The binder, an 82-residue helical miniprotein, covered a surface made largely of loops on a Spore Coat Protein U domain protein from Limnobacter. All structures and binding outcomes described here were computed, and none was measured.

Target sequence: MKFRSTFAQLLAVASLGLITGSAMAATATGNLNVSAVVADYCELGTTSVSLNLGSYVPTAQSSMSAAIQVRCTVGTAANVGLGYGSNASGTNRRLKHATDSTVFLSYELYKPDGTTIWQAPGEAGVVTFTGNGSSQGFNVTGKIPSNQWSIKTGNYSDTVLITVTFPEP

Starting binder: GLRELERRLEIYRGRLIEAARNASGPGLRRLAEEAAGIVEKQVRRARRLLKMDPEARRAAAERLARQSNSFMEVADTILALD

Here is the predicted structure of the unmutated complex.
Amino acid sequence: MKFRSTFAQLLAVASLGLITGSAMAATATGNLNVSAVVADYCELGTTSVSLNLGSYVPTAQSSMSAAIQVRCTVGTAANVGLGYGSNASGTNRRLKHATDSTVFLSYELYKPDGTTIWQAPGEAGVVTFTGNGSSQGFNVTGKIPSNQWSIKTGNYSDTVLITVTFPEP
Amino acid sequence: GLRELERRLEIYRGRLIEAARNASGPGLRRLAEEAAGIVEKQVRRARRLLKMDPEARRAAAERLARQSNSFMEVADTILALD
């Protein structure tokens, strides 16, 4: 037993000499400082959103909704404005008859509350929000008021620019 | 690349300004003018980035290209309205 302890110490010393000579190399260390900036940034989910107001008869209001999807980086302060369309009279939105450019059907666009008019960029009636990193949906409700009798049968359309405004990077 | 994007944006700006000038009504004129204003901002952004070192501008140039490509699709719709 004592011979094994003595041999183990001698073998350990010899092995330690080889290991310490090879494994105990000097090292030099330093820090790499890495940094980045994440910009405020928004995108529309699609470049086109369809809102079909359905059939209209003058005895009743038409009302339909669609969602505008927007994705912004977390913490981006943003707003969504809706233009007055290609057929507006002042700020009054109008659909144009497909084959008679003198015939219009008045309509309006409402913010997600369903009752406040959605207005153009830079106006008070924009929808304000803070980005959460995910797609955020904002319902737009379109309404064709009742009692528009001076219209033709046929298809009506309009094009409204969706503008998302956020801080420039 | 970014120089080609700037050139394409200038073409769109010119077409939108002309569409506003020739618009059949004030609503379409306003819509085309709004779109032209947005494209003009994108042109200015592209020109600022072109003055930067190419490596330093890479991420910003990619963001600008994505936004501008999406808007050029919208602009094509506006240009087709009349």

Binder helix 2 set L28, R30 and L31 against the target's S86, G90 and L161, while R45 and R48 formed salt bridges with target E168. Helix 3 ran past target Y41, E43 and T47, and binder L81, near the C-terminus, rested on target T159. Each variant was built on the baseline, the best design up to that point.

## Variant 1: L28T

Binder L28, in helix 2, packed against target S86 and shared a backbone hydrogen bond with it. With L28T in place, the binder was predicted to underperform the baseline by a wide margin. No reliable binding arrangement emerged, but threonine, shorter and less suited to a helix, may have been a poor cover for S86.

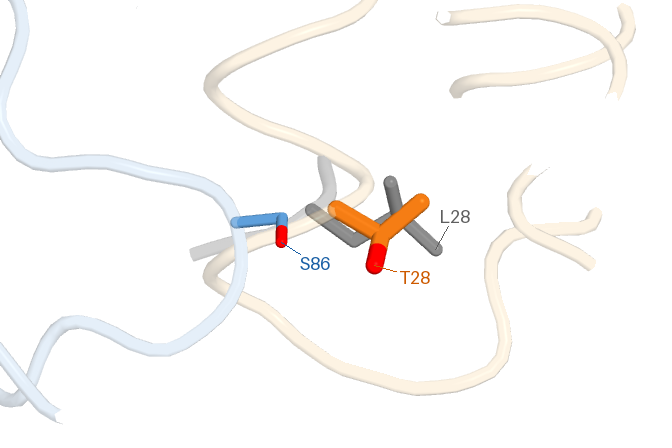
L28T beside target S86, with the old side chain gray, the new one orange and the target blue. Throughout, dashed lines are the polar contacts of just the one model drawn; a bond that most other predictions lack is treated as absent in the text.

## Variant 2: L81E

L81E put an acid in the binder's terminal loop, where leucine had lain on target T159. When it was applied, modelled contact with the target weakened sharply, and the complex could not be placed with confidence. A carboxylate would probably pay to shed its water here, with no positive partner to compensate.

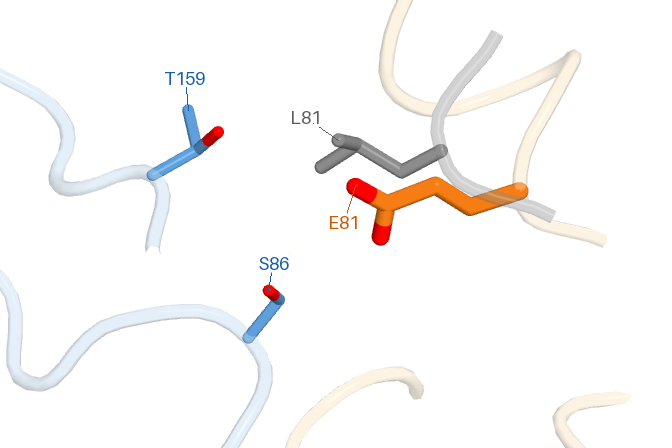
L81E with target S86 and T159.

## Variant 3: Q67L

Binder Q67, in helix 3, lay against target Y41. The sequence containing Q67L was predicted to bind far more tightly and became the baseline. Leucine kept the Y41 contact and also reached target F166, suggesting that these aromatic rings preferred a hydrocarbon neighbour to a polar amide.

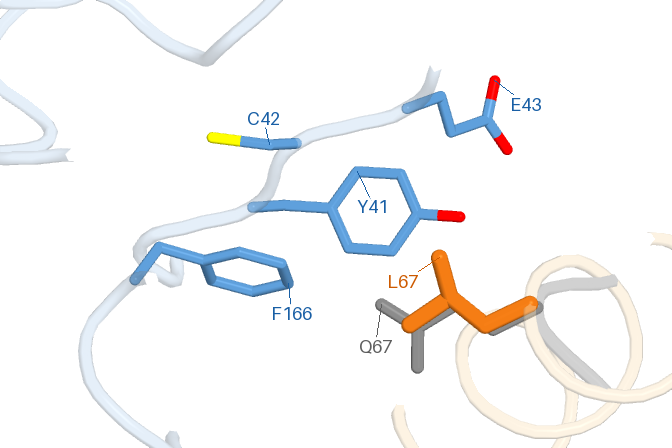
Q67L with target Y41, C42, E43 and F166.

## Variant 4: Q42L

Binder Q42, in helix 2, had no persistent contact with the target. What Q42L did to predicted binding was weaken it, and the substitution was dropped. Leucine found no partner either, so the contacts did not explain the loss.

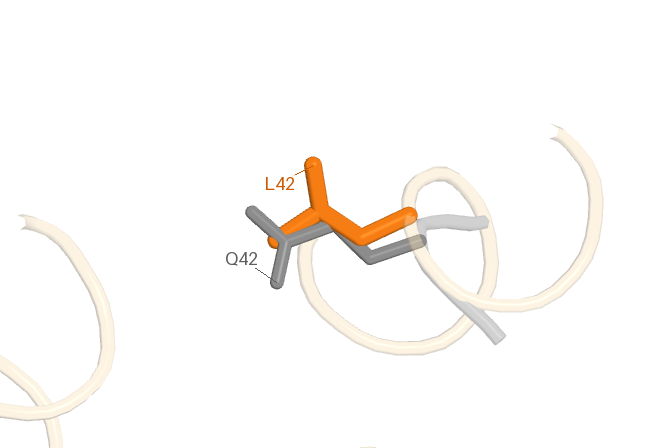
Q42L, with no target residue near enough to draw.

## Variant 5: L28T

L28T was now tested alongside L67, again replacing the leucine that packed on and hydrogen-bonded to target S86. Once it was put into the binder, predicted affinity fell steeply.

T28 kept the backbone hydrogen bond and added another to the S86 backbone, but no longer packed there. Binder R45 traded packing on target E168 for a hydrogen bond to the P169 backbone, and L81 left target T159. The new polar bonds apparently could not repay the lost packing.

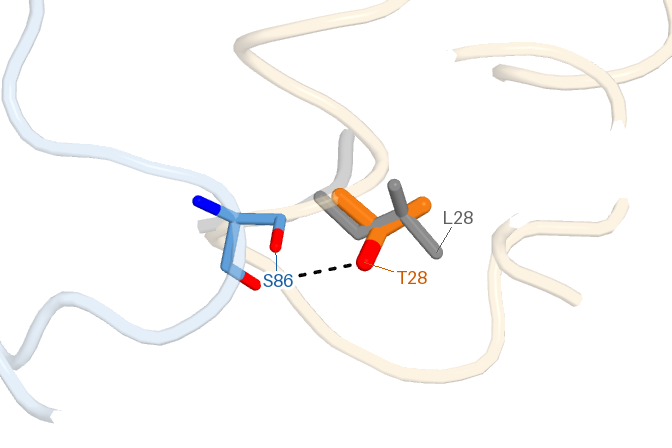
L28T next to target S86.

## Variant 6: V43I

V43I enlarged a helix 2 residue that made no steady contact with the target. With it in place, the binder roughly matched the baseline in the prediction, and the baseline stood. Isoleucine also stayed off the interface, which probably explained the indifference.

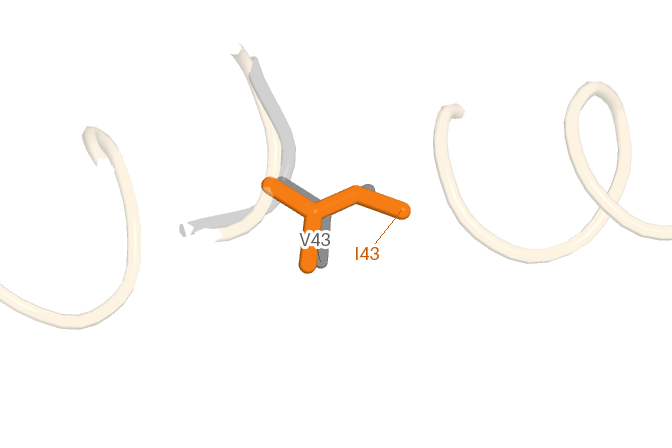
V43I, with no target residue within drawing range.

## Variant 7: A36L+I38V+V43I+L81I

In helix 2, binder A36 and V43 had no regular target contacts and I38 only grazed target L161 and T163; in the terminal loop, L81 sat on T159. When A36L+I38V+V43I+L81I was applied, modelled contact with the target strengthened, and all four substitutions entered the baseline.

I81 stayed on T159, the other three made no steady contact, and binder L31 moved from target L161 to T159. A subtle repacking of the binder may have helped, but no single substitution could be credited, and V43I alone had been neutral.

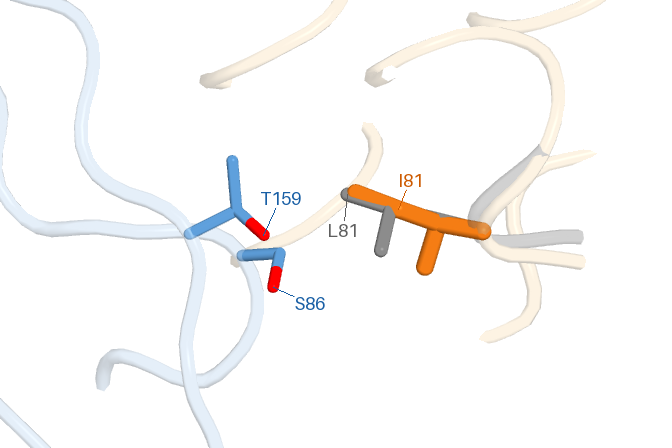
L81I with target S86 and T159.

## Variant 8: L31F

Binder L31, in helix 2, now nestled against target S86 and T159. The sequence containing L31F was predicted to bind much more loosely.

Phenylalanine added contacts with target G85 and L161, but the binder shifted, bringing its R30 and E34 onto target G83 and Y84. Binder L28 lost its packing on S86, R66 its salt bridge to E43, and L67 its hold on Y41. The ring seemed to fit only by displacing contacts across the interface.

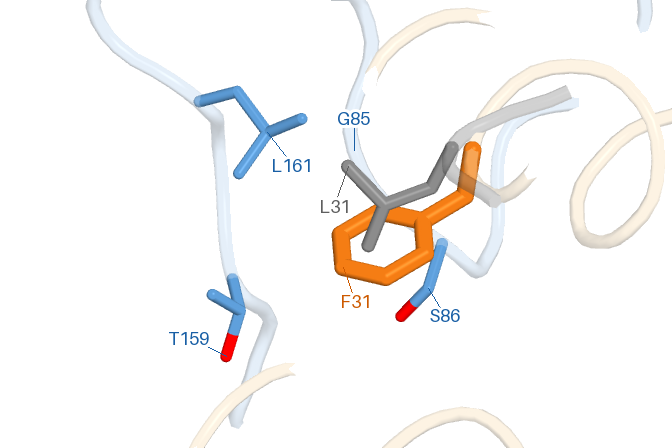
L31F among target G85, S86, T159 and L161.

## Variant 9: E34A+A35D+R63A+E73D

In helix 2, binder E34 brushed target G83, Y84 and L161, and A35 brushed L161. In helix 3, R63 lay on target Y41, and E73 packed on and hydrogen-bonded to T47. What E34A+A35D+R63A+E73D did to computed binding was weaken it greatly, leaving no trustworthy model of the complex. Shortening residues 63 and 73 or placing a charge near L161 could each have hurt, but their effects were inseparable.

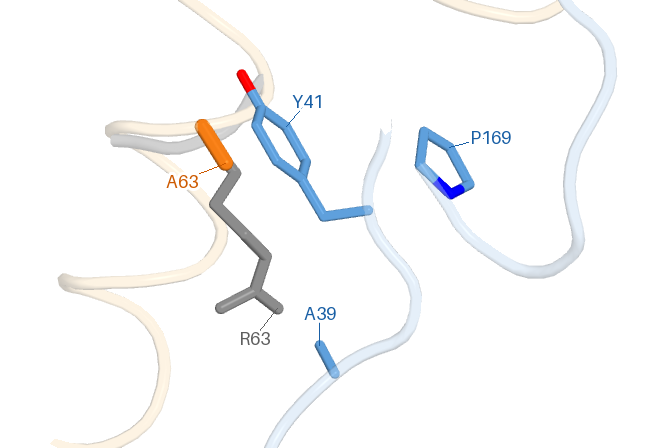
R63A with target A39, Y41 and P169, the variant superimposed on the earlier design's pose.

## Variant 10: L67Q

L67Q restored the original glutamine where leucine packed on target Y41. When it went into the binder, predicted affinity dropped a long way. Glutamine still touched Y41, so the nonpolar character of the contact probably mattered more than its mere presence.

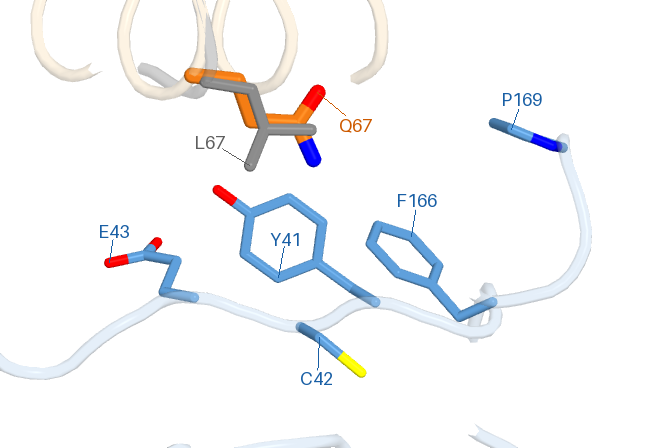
L67Q with target Y41, C42, E43, F166 and P169.

## Variant 11: R30N+R63I+E73A+I81Q

Binder R30 hydrogen-bonded to the backbone of target G90, R63 lay on Y41, E73 engaged T47, and I81 covered T159. With R30N+R63I+E73A+I81Q in place, the binder was predicted to fall far short of the baseline, and no dependable pose was found. Altering contacts across the whole site may have been too much, though no one substitution could be blamed.

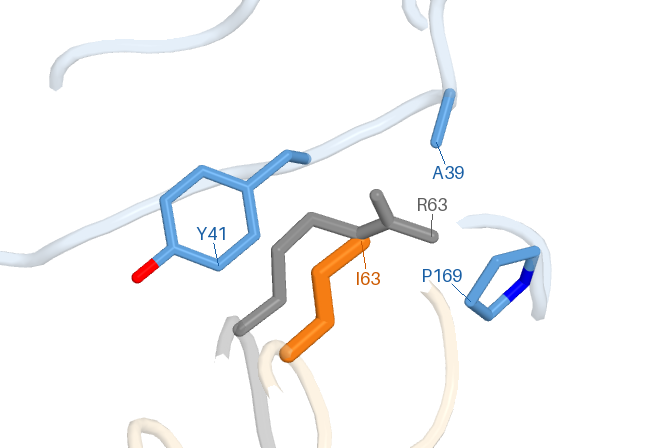
R63I with target A39, Y41 and P169.

## Variant 12: V74I

Binder V74, in helix 3, packed against target T47. When V74I was applied, modelled contact with the target weakened severely. Isoleucine still reached T47, but neighbouring binder E73 stopped packing there, hinting at a close fit with little room for another carbon.

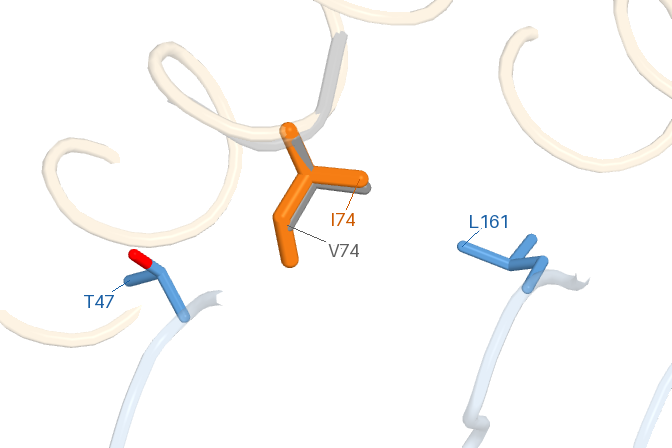
V74I with target T47 and L161.

## Variant 13: R8E+G37S+K41P+I81L

Binder R8 in helix 1 and G37 and K41 in helix 2 had no lasting target contacts, while I81 sat on target T159. The sequence containing R8E+G37S+K41P+I81L was predicted to bind about as tightly as the baseline and was not carried forward.

L81 kept T159, and the other three stayed clear of the target. Binder E34 gained a hydrogen bond to the target Y84 backbone and L67 packed on F166, while L28 and L31 lost packing on S86 and T159, respectively. These changes may have cancelled out, although a proline would normally strain a helix.

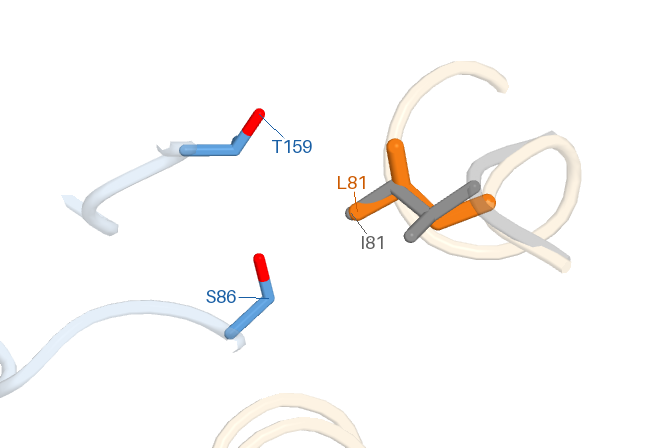
I81L with target S86 and T159.

## Variant 14: G27L

Binder G27, in helix 2, lightly touched the target loop from G85 to A88. What G27L did to predicted binding was weaken it drastically, and no credible arrangement remained. Glycine's lack of a side chain probably allowed a close approach to the loop that leucine obstructed.

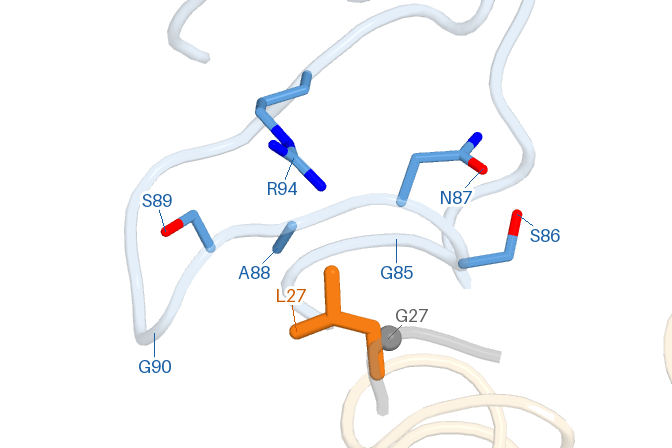
G27L with target G85 through G90 and R94.

## Variant 15: A32H

Binder A32, in helix 2, made no consistent contact with the target. When A32H was put into the binder, predicted affinity rose, and this variant became the baseline. Histidine made no steady contact either, so the interface offered no direct explanation.

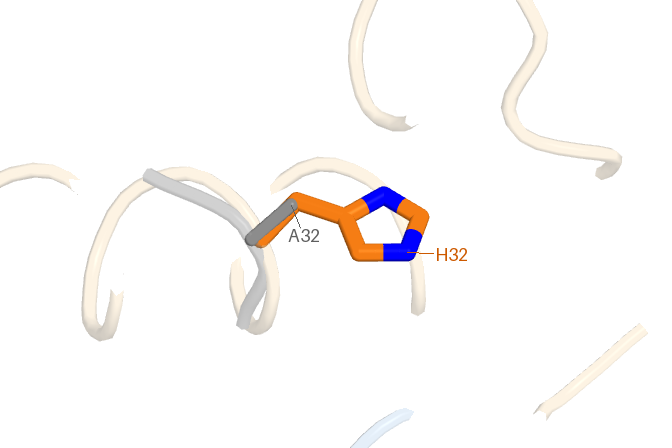
A32H, with no target residue close enough to show.

## Variant 16: G25S+L31M+V74A+I81L

Binder G25 lay in a loop without steady target contact, L31 and I81 both packed on target S86 and T159, and V74 sat on T47. With G25S+L31M+V74A+I81L in place, the binder was predicted to trail the baseline badly.

S25 grazed S86, M31 spread onto target G85 and V160, A74 left T47 and only skimmed L161, and L81 retained just T159. Binder I78 gained L161, but L28 lost its packing on S86, as it had with L31F. Crowding at residue 31 and a gap at 74 were plausible causes, though neither was isolated.

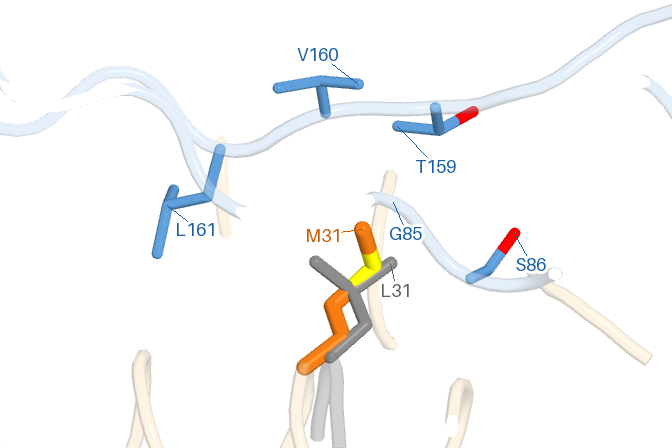
L31M with target G85, S86, T159, V160 and L161.

## Variant 17: L67E

Binder L67 packed against both target Y41 and F166. When L67E was applied, computed binding weakened greatly. Glutamate kept Y41 but lost F166, and its charge probably suited neither the aromatic patch nor nearby target E43.

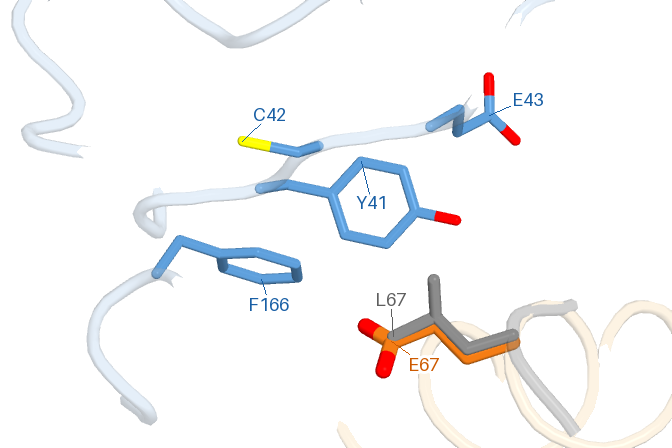
L67E with target Y41, C42, E43 and F166.

## Variant 18: L67Y

L67Y placed an aromatic ring where leucine bridged target Y41 and F166. The sequence containing it was predicted to bind far more loosely. Tyrosine only glanced off Y41 and V164 and lost F166, suggesting that its large, flat, hydroxyl-tipped side chain could not settle into leucine's place.

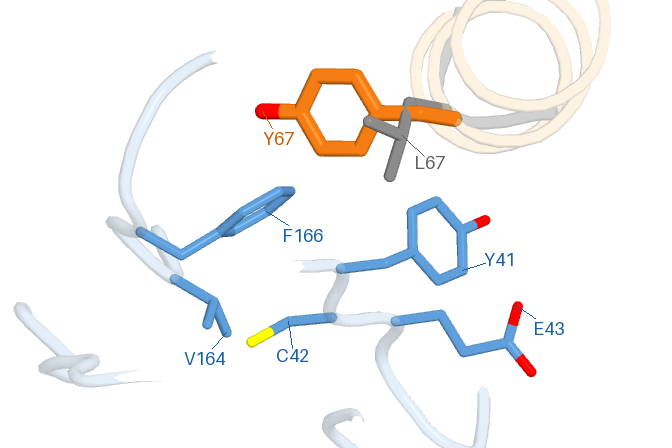
L67Y with target Y41, C42, E43, V164 and F166.

## What the predictions favored

The best design was variant 15, carrying A32H+A36L+I38V+V43I+Q67L+L81I. Its interface was modelled with confidence, and its predicted binding was far better than that of the starting binder.

Final binder: GLRELERRLEIYRGRLIEAARNASGPGLRRLHEEALGVVEKQIRRARRLLKMDPEARRAAAERLARLSNSFMEVADTILAID

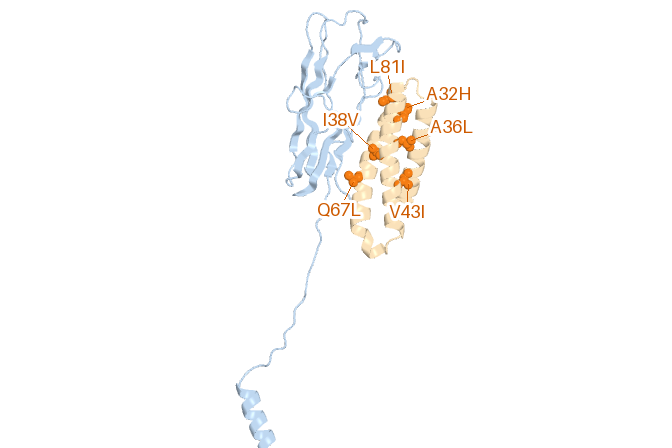
The final complex, with the target pale blue, the binder pale orange and the side chains that differ from the start as orange spheres.

Above all, the predictions favored leucine at binder position 67 against target Y41 and F166, where glutamine, glutamate and tyrosine all did much worse. Around target S86 and T159, they favored glycine at binder position 27, leucine at 28 and 31, and leucine or isoleucine at 81. Against target T47, valine was preferred at binder position 74.

Long charged side chains completed the modelled interface: binder R30 to the target G90 backbone, R48 to E168, R63 on A39 and Y41, R66 to E43, and E73 to T47. None was substituted alone, so their individual worth remained uncertain.

The changes to avoid were extra bulk at binder positions 27, 31 and 74, and polar or charged groups in place of the aliphatic packing at 28, 67 and 81. Overall, the predictions favored closely fitted aliphatic side chains, even over alternatives that touched more of the target.